# Shaping a minibinder for a DUF6879 domain-containing protein

A proline, its side chain curled into a rigid ring, sits in a loop at one end of the site studied here. The target is a DUF6879 domain-containing protein from Pilimelia anulata, and the rest of the site is mostly helical. The binder has 65 residues and two helices.

Target sequence: MLHEVDRDEFVARYSAIEREWVHMELRDFYGVPGDFEAFAQWRRGEPVDNSYLDDWHALVSRLSGEGKSLRRIKVVCEPLGEYHRFSYETIDDIVRAGEPTRWCGRDKLTALRLPATDFYVLDQRTAMFLHYDGQGVVSKRLVTEDPELVRFCRAVFEDVWPLATDHHDYRPRI

Starting binder: MSEKEEYRRILLKIFKELNDLNYAIWDIIKELAKEGKGADEPTEKLKEKLKEAKKMVREIFKEFQ

The predicted pose of the binder on its target:
């Protein structure tokens, strides 16, 4: 059974993992708080203020230092849209902090069954989902411990991971 | 190239070097966590100083737009 949680509970859950998370991103654009100004700075060729990500970087660094595994897949349309070109140029920090990220062209997933939206699977026991509105802003956060849903989401991630390219090897067409 | 364009390029190079220092901060946090420690006061102070320096460069950059 899926139940809704607020942002603080969602953050608390992934911050308290015992061993691992897997994180699958399925959108070509996100309205993360702070991203609009950072993205605008990037588009203008200005110094980009990414300090809104400092807490996230610190969390990932700490969890990675504790020996936890934090894997991410970014499913994207190719050639990359402008948001993902920005993302490609700016995520090296978090990858080096300890969240290995792979990029996967959406066309490689044409025949796969996928969850409808972005998700985490925590410690192979909890699945968490992020739903977005038309502006790319999170509109709902859902959580489940249903073993069948957790296994489905985890299997999707594991099926896609070998199809995806590590960030440091990824050379997108611009 | 105009004098303003030259200054903007220099400021962007300085800003890149400041960003590269973030990697050192994240490495320090990771090493502390391997020892079972949270981020210490010198690391937090360094984070604040780097944020301030980056802010100063961004403000100066605006003067050459």
């Amino acid at each position: 059974m899926l139940h809704e949680v607020d942002r603080d509970e969602f953050v608390a859950r992934y911050s308290a993992i015992e061993r691992e998370w897997v994180h699958m991103e399925l959108r070509d654009f996100y309205g993360v708080p702070g991203d609009f100004e950072a993205f605008a700075q990037w588009r203008r060729g200005e110094p980009v203020d990414n300090s809104y990500l400092d807490d996230w970087h610190a969390l990932v660094s700490r969890l990675s230092g504790e020996g936890k595994s934090l894997r991410r897949i970014k499913v994207v349309c190719e050639p990359l849209g402008e948001y993902h070109r920005f993302s490609y140029e700016t995520i090296d920090d978090i990858v080096r902090a300890g969240e290995p990220t792979r990029w996967c062209g959406r066309d490689k997933l044409t025949a796969l069954r996928l969850p409808a939206t972005d998700f985490y699977v925590l410690d192979q026991r909890t699945a968490m989902f992020l739903h977005y509105d038309g502006q790319g802003v999170v509109s709902k956060r859902l959580v489940t411990e249903d073993p069948e849903l957790v296994r489905f989401c985890r299997a999707v991630f594991e099926d896609v991971w070998p199809l995806a390219t590590d960030h440091h090897d990824y050379r997108p067409r611009i | 190239m105009s004098e303003k364009e030259e200054y903007r390029r220099i400021l962007l190079k300085i800003f890149k070097e400041l960003n590269d220092l973030n990697y050192a901060i994240w490495d320090i946090i990771k090493e502390l966590a391997k020892e079972g420690k949270g981020a210490d006061e010198p690391t937090e102070k360094l984070k604040e100083k780097l944020k301030e320096a980056k802010k100063m460069v961004r403000e100066i950059f605006k003067e050459f737009q």

All structures here are modelled, and every effect on binding comes from a computation rather than an experiment.

At the start, binder residues L12, F15, R58 and F61 gather around that proline, target P47. Further along the binder's first helix, Y23, W26, I29, K30 and A33 meet the target's helical stretches around H57 and R96. Each candidate is made from the reference, meaning the best design so far, and is compared with it. Mutations are always in the binder, and they carry forward only when a candidate becomes the reference.

## Around the proline loop

What does F15W do, enlarging an aromatic side chain on the first helix?

Result: Predicted affinity falls sharply. F15 rests against target P47 and V48, whereas the tryptophan version cannot be placed reliably on the target. The double ring may be too bulky for this spot.

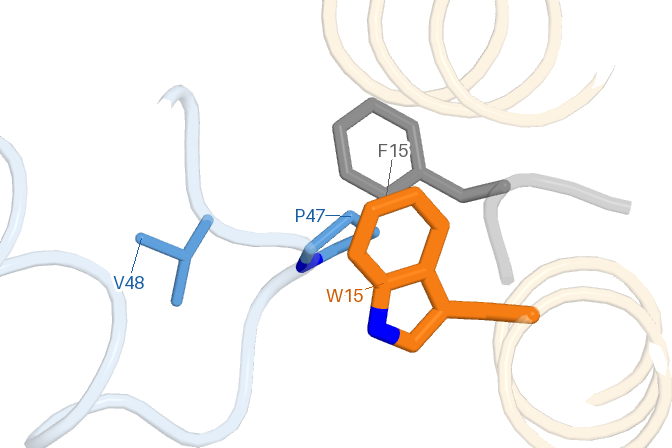
F15W beside target P47 and V48, with the old side chain in gray, the new one in orange and target residues in blue. In every panel, a dashed line is a polar contact in that particular model; some don't hold up in repeat predictions, and the text doesn't count them.

How do K51E and R58P fare together on the second helix?

Result: The candidate ranks lower than the reference. Binder K51 touched target S51, but the glutamate finds no steady partner. Binder R58 lay against target P47 and D49, forming a salt bridge with the latter, while the proline only grazes P47. The binder shifts, gaining loop contacts and losing some on the target's helices. Both the lost charge pair and proline's tendency to break helices could matter, though neither mutation is tested alone.

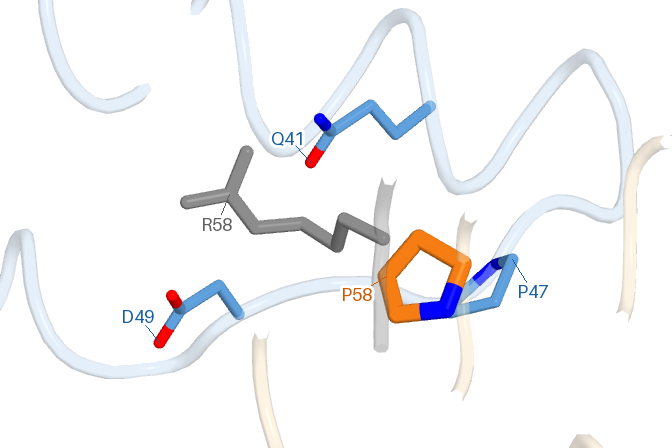
R58P with target Q41, P47 and D49.

## Along the binder's first helix

What happens when A33G removes a methyl group?

Result: Predicted affinity is lower. A33 fits against target R62 and G65, and glycine merely brushes G65 and E66. The methyl probably fills a small space, and glycine may also loosen the helix.

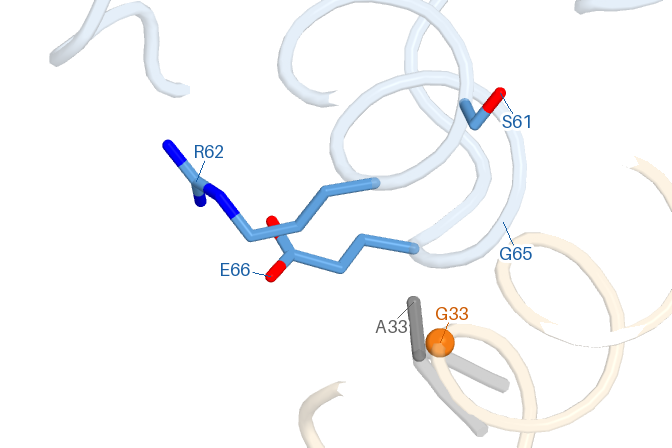
A33G with target S61, R62, G65 and E66.

Where does a candidate combining F15Q and K34V rank?

Result: It ranks far lower. Glutamine removes the ring that covered target P47 and V48. Valine, a poorer helix former, replaces a lysine that touched target G65 and shared a backbone hydrogen bond with it. No dependable model of the complex emerges, and the two effects cannot be separated.

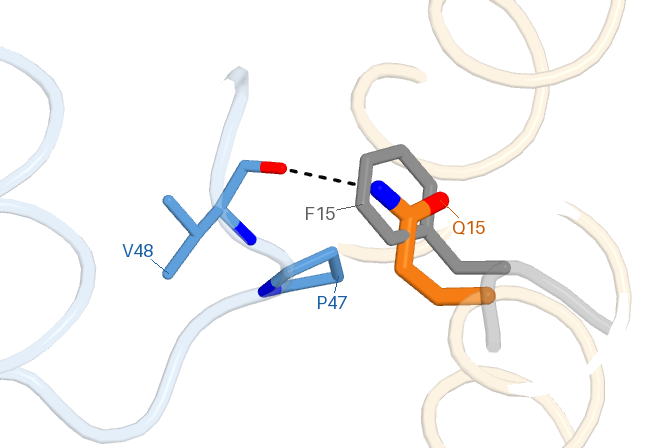
F15Q with target P47 and V48.

What comes of K30W, trading a flexible side chain for a broad, rigid one?

Result: The candidate scores far below the reference. K30 lay along target S64, G65 and A97 and hydrogen bonded to the backbone of R96 and A97. With tryptophan, the binder's position becomes uncertain, perhaps because the ring cannot reach that backbone as lysine's slender chain does.

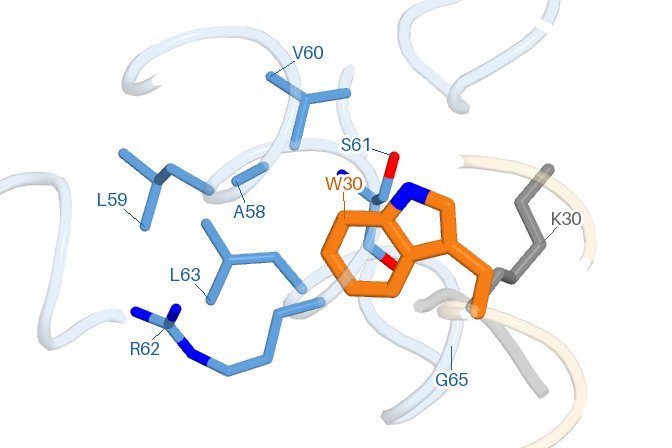
K30W laid onto the reference pose, with target residues A58 through L63 and G65.

How does the interface respond to A33P?

Result: Predicted affinity falls steeply. Alanine's fit against target R62 and G65 gives way to a complex with no clear arrangement. Proline lacks the backbone hydrogen that a helix needs, so it plausibly distorts this stretch.

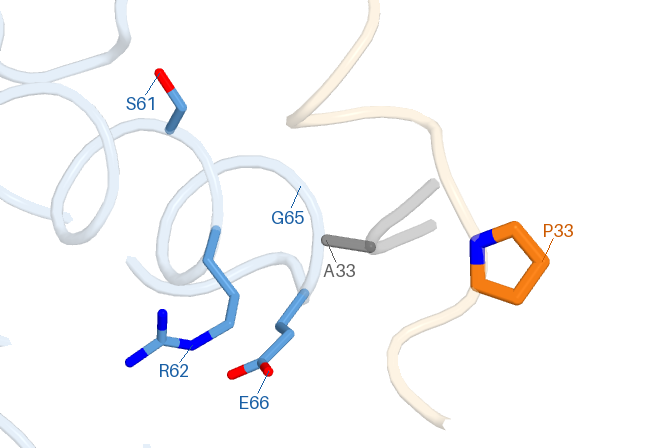
A33P overlaid on the reference pose, near target S61, R62, G65 and E66.

What follows from pairing W26F with K47L, a mutation on the second helix?

Result: Predicted affinity rises, and this candidate becomes the reference. F26 keeps tryptophan's contacts with target D54 and H57 and adds A58. Binder K47 only skimmed target A58, and the leucine has no lasting contact.

Nearby, binder Y23 gains target H57, while binder I29 loses A58. Binder K30 gains target S61 but gives up G65 and its hydrogen bond to R96. The smaller ring may seat the helix better, although leucine could contribute by stabilizing the binder, so the credit belongs to the pair.

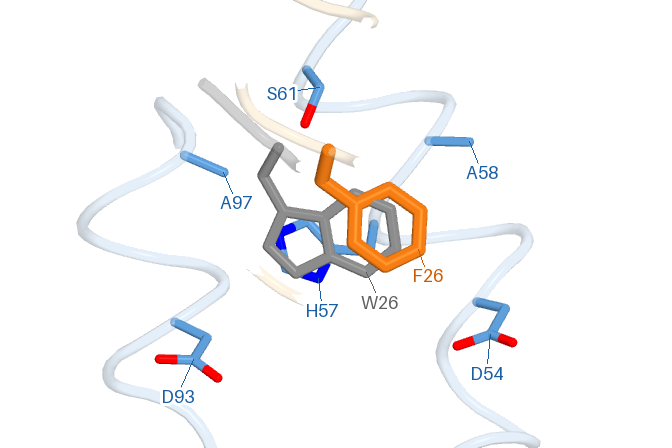
W26F among target D54, H57, A58, S61, D93 and A97.

What if F26Y adds a hydroxyl to that ring?

Result: The candidate ranks far lower. F26 sat against target D54, H57 and A58, but the tyrosine version has no trustworthy placement. Since the larger tryptophan was accommodated, the likely difficulty is a polar group at the ring's tip rather than overall size.

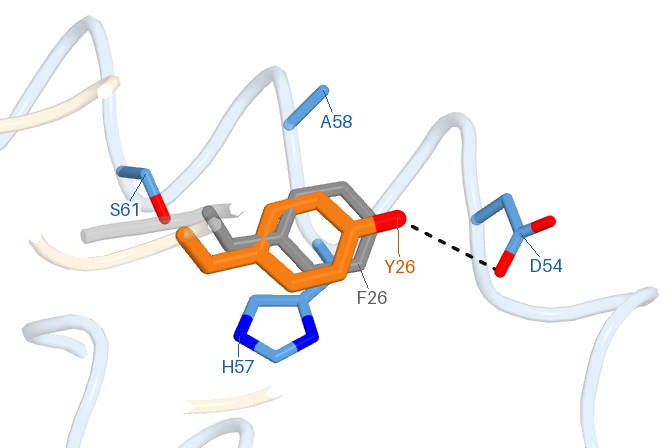
F26Y with target D54, H57, A58 and S61.

## The aromatic rings beside the loop

What is the effect of F61V, shrinking a side chain late in the second helix?

Result: Predicted affinity is about unchanged, and the reference stays. Binder F61 touched target E46 and P47, while valine makes no steady contact. Binder R58 also loses P47, but binder F15 and K54 pick up target D49, and binder I29 picks up R62. These gains may offset the losses, or the ring may simply contribute little.

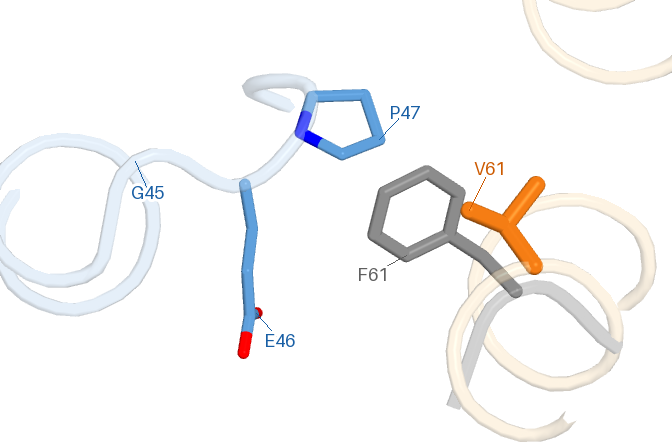
F61V with target G45, E46 and P47.

How does F15Y, another added hydroxyl, compare with the reference?

Result: It scores above the reference and takes its place. Y15 still lies against target P47 and V48 and now hydrogen bonds to the backbone of V48. Binder I29 also gains contact with target A58 and R62. Loops often leave backbone groups available, and tyrosine appears to reach one while keeping the single-ring shape that tryptophan lacks.

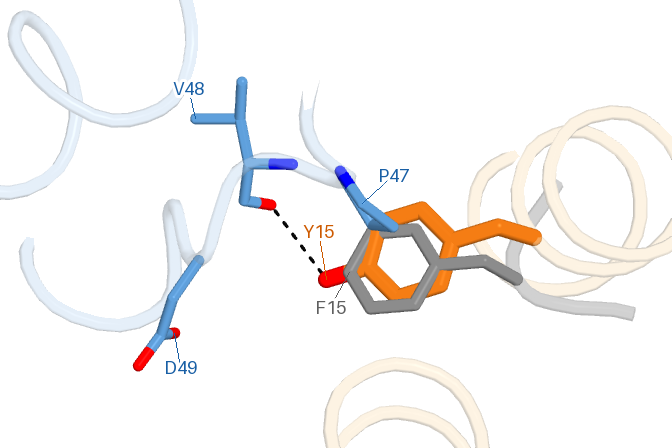
F15Y with target P47, V48 and D49.

## Facing the target's helices

What does K30N do, with its shorter, uncharged side chain?

Result: Predicted affinity is much lower. In this reference, K30 touches target S61 and A97 and hydrogen bonds to the A97 backbone. The asparagine version yields no convincing complex, which suggests that polarity cannot substitute for lysine's length or charge.

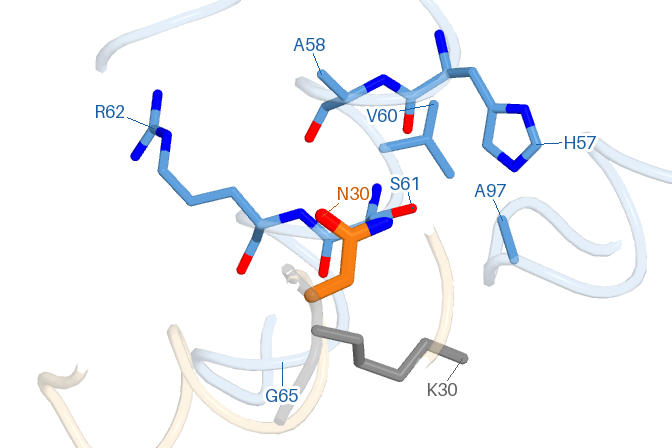
K30N laid onto the reference pose, with target residues including H57, S61, G65 and A97.

How do K30P and A33L perform in combination?

Result: The pair scores far below the reference, and where the binder sits is left unresolved. Proline removes lysine's link to target A97 and may bend the helix, while leucine may crowd target R62 and G65, where alanine fitted. Either mutation could be responsible.

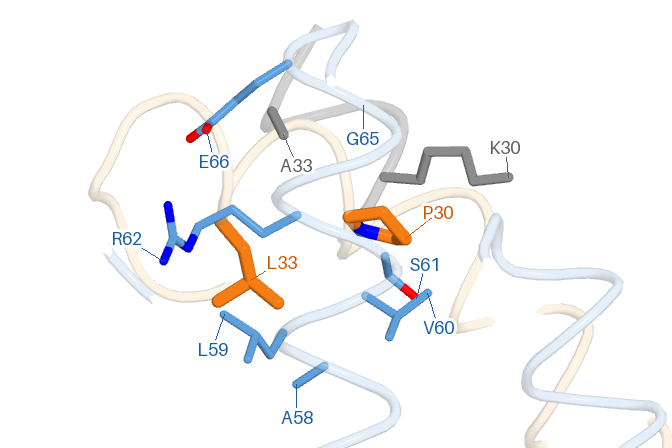
K30P and A33L overlaid on the reference pose, with target residues including S61, R62, G65 and E66.

What happens when Y23F takes a hydroxyl away?

Result: The candidate ranks about level with the reference and is not kept. Phenylalanine retains contact with target H57, D93 and R96, but loses A97 and the hydrogen bond to the R96 backbone. The ring seems to supply most of what this position offers.

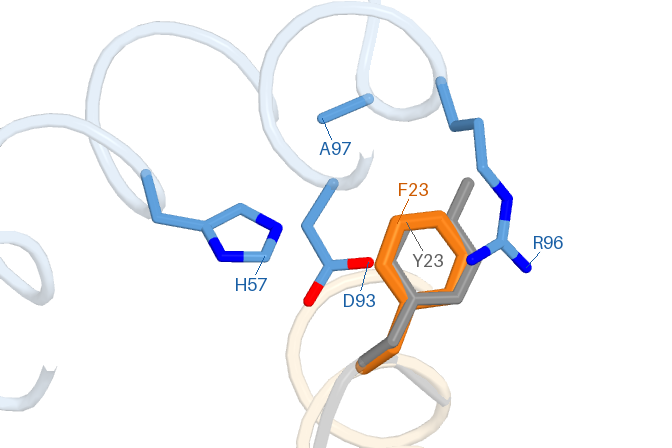
Y23F with target H57, D93, R96 and A97.

How does F26Y fare now that the binder carries Y15?

Result: Predicted affinity falls a long way. This time the contacts can be read: Y26 touches target H57 and A58 and hydrogen bonds to D54, against which F26 simply rested. Binder K30 and K34 gain hydrogen bonds to the target backbone, but K30 loses target S61, and binder Y23 loses H57 and its bond to R96. Accommodating the hydroxyl may unsettle its neighbors or cost it favorable contact with water. New hydrogen bonds need not add up to a gain.

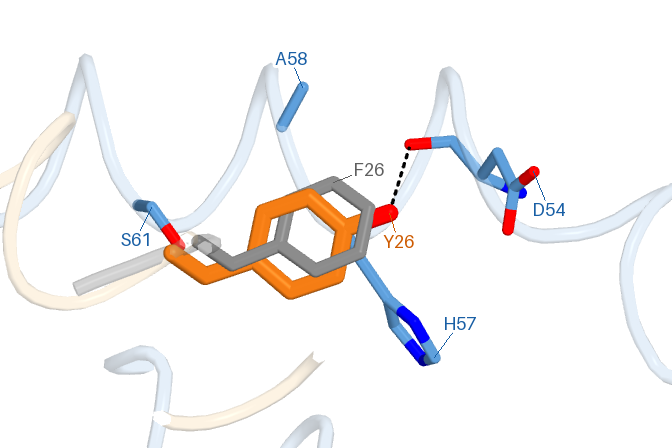
F26Y beside target D54, H57, A58 and S61.

## From the loop's edge across the helices

What does N19Q bring, lengthening an amide side chain on the first helix by one carbon?

Result: Predicted affinity is higher, making this the reference. N19 lightly brushed target N50, and Q19 has similarly faint contact with V48, N50 and D93. Further along, binder K30 gains packing and a hydrogen bond with target S64 while losing its packing against A97, and binder I29 loses A58 and R62. The contacts at position 19 do not explain the gain, though glutamine's greater preference for helices might.

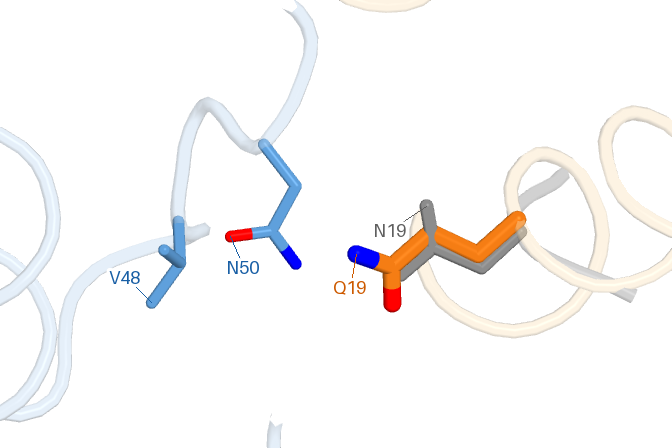
N19Q with target V48 and N50.

With Q19 in the binder, where does Y23F stand?

Result: It scores about the same as the reference, so tyrosine stays. The ring again holds target H57, D93 and R96 while the A97 contact and the R96 backbone bond disappear. The hydroxyl appears dispensable in both backgrounds.

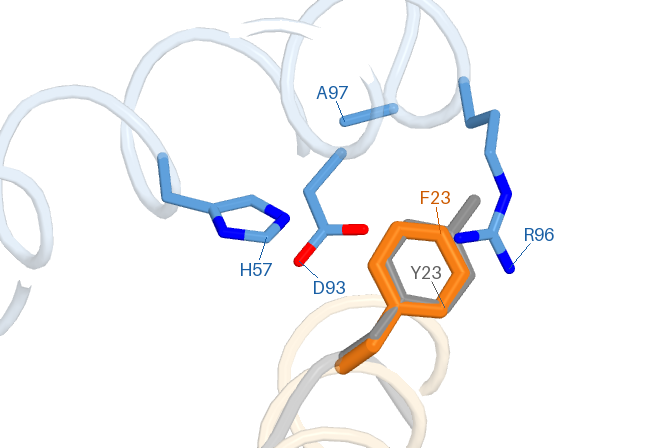
Y23F beside target H57, D93, R96 and A97.

And what does K30N do in this background?

Result: The candidate ranks far lower. K30 now lies against target S61 and S64 and hydrogen bonds to both S64 and the A97 backbone. With asparagine, the binder again cannot be positioned with confidence, plausibly because the side chain is too short to link these two parts of the target.

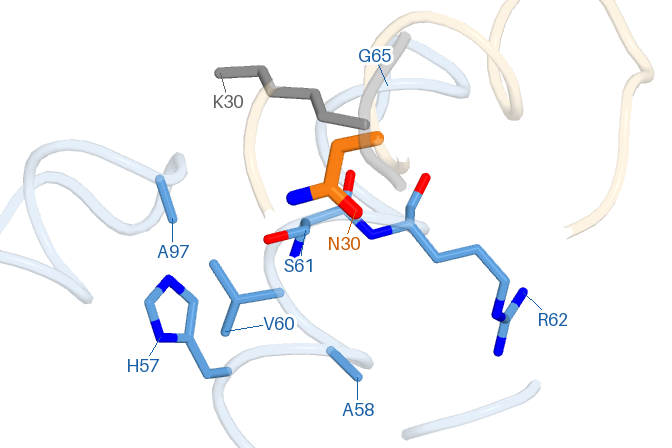
K30N overlaid on the reference pose, with target residues including H57, S61, G65 and A97.

## The interface as a whole

The best design carries F15Y, N19Q, W26F and K47L. It ranks far higher than the starting binder, and its interface is predicted with confidence.

Final binder: MSEKEEYRRILLKIYKELQDLNYAIFDIIKELAKEGKGADEPTEKLLEKLKEAKKMVREIFKEFQ

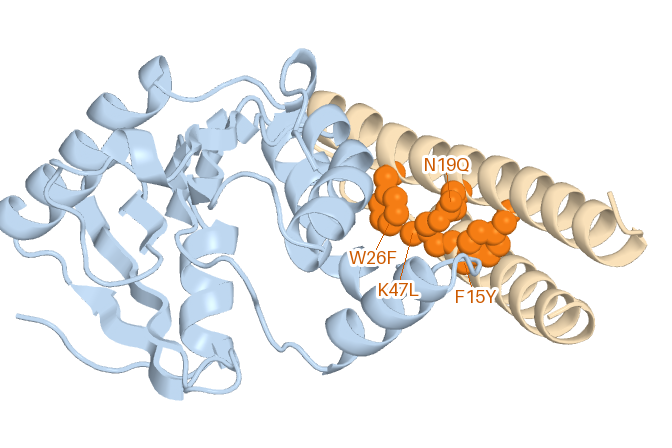
The final complex, with the target in pale blue, the binder in pale orange and side chains that differ from the start as orange spheres.

The predictions favor a binder whose first helix spans the target's loop and helices. At binder position 15, they prefer tyrosine, which covers target P47 and V48 and bonds to the loop backbone. At 26, they favor phenylalanine against target D54, H57 and A58, although its gain is seen only alongside K47L. Position 30 suits a long, flexible lysine reaching target S64 and the A97 backbone, and position 33 suits a small, helix-friendly alanine beside target R62 and G65. Glutamine is preferred to asparagine at 19.

There is more freedom at binder position 23, where tyrosine and phenylalanine serve about equally, and at 61, which tolerates valine. The salt bridge from binder R58 to target D49 looks worth keeping, though the evidence comes from a double mutation.

The predictions argue against tryptophan at 15 or 30, tyrosine at 26, asparagine at 30 and glycine at 33. Every candidate that puts a proline into a binder helix also has lower predicted affinity.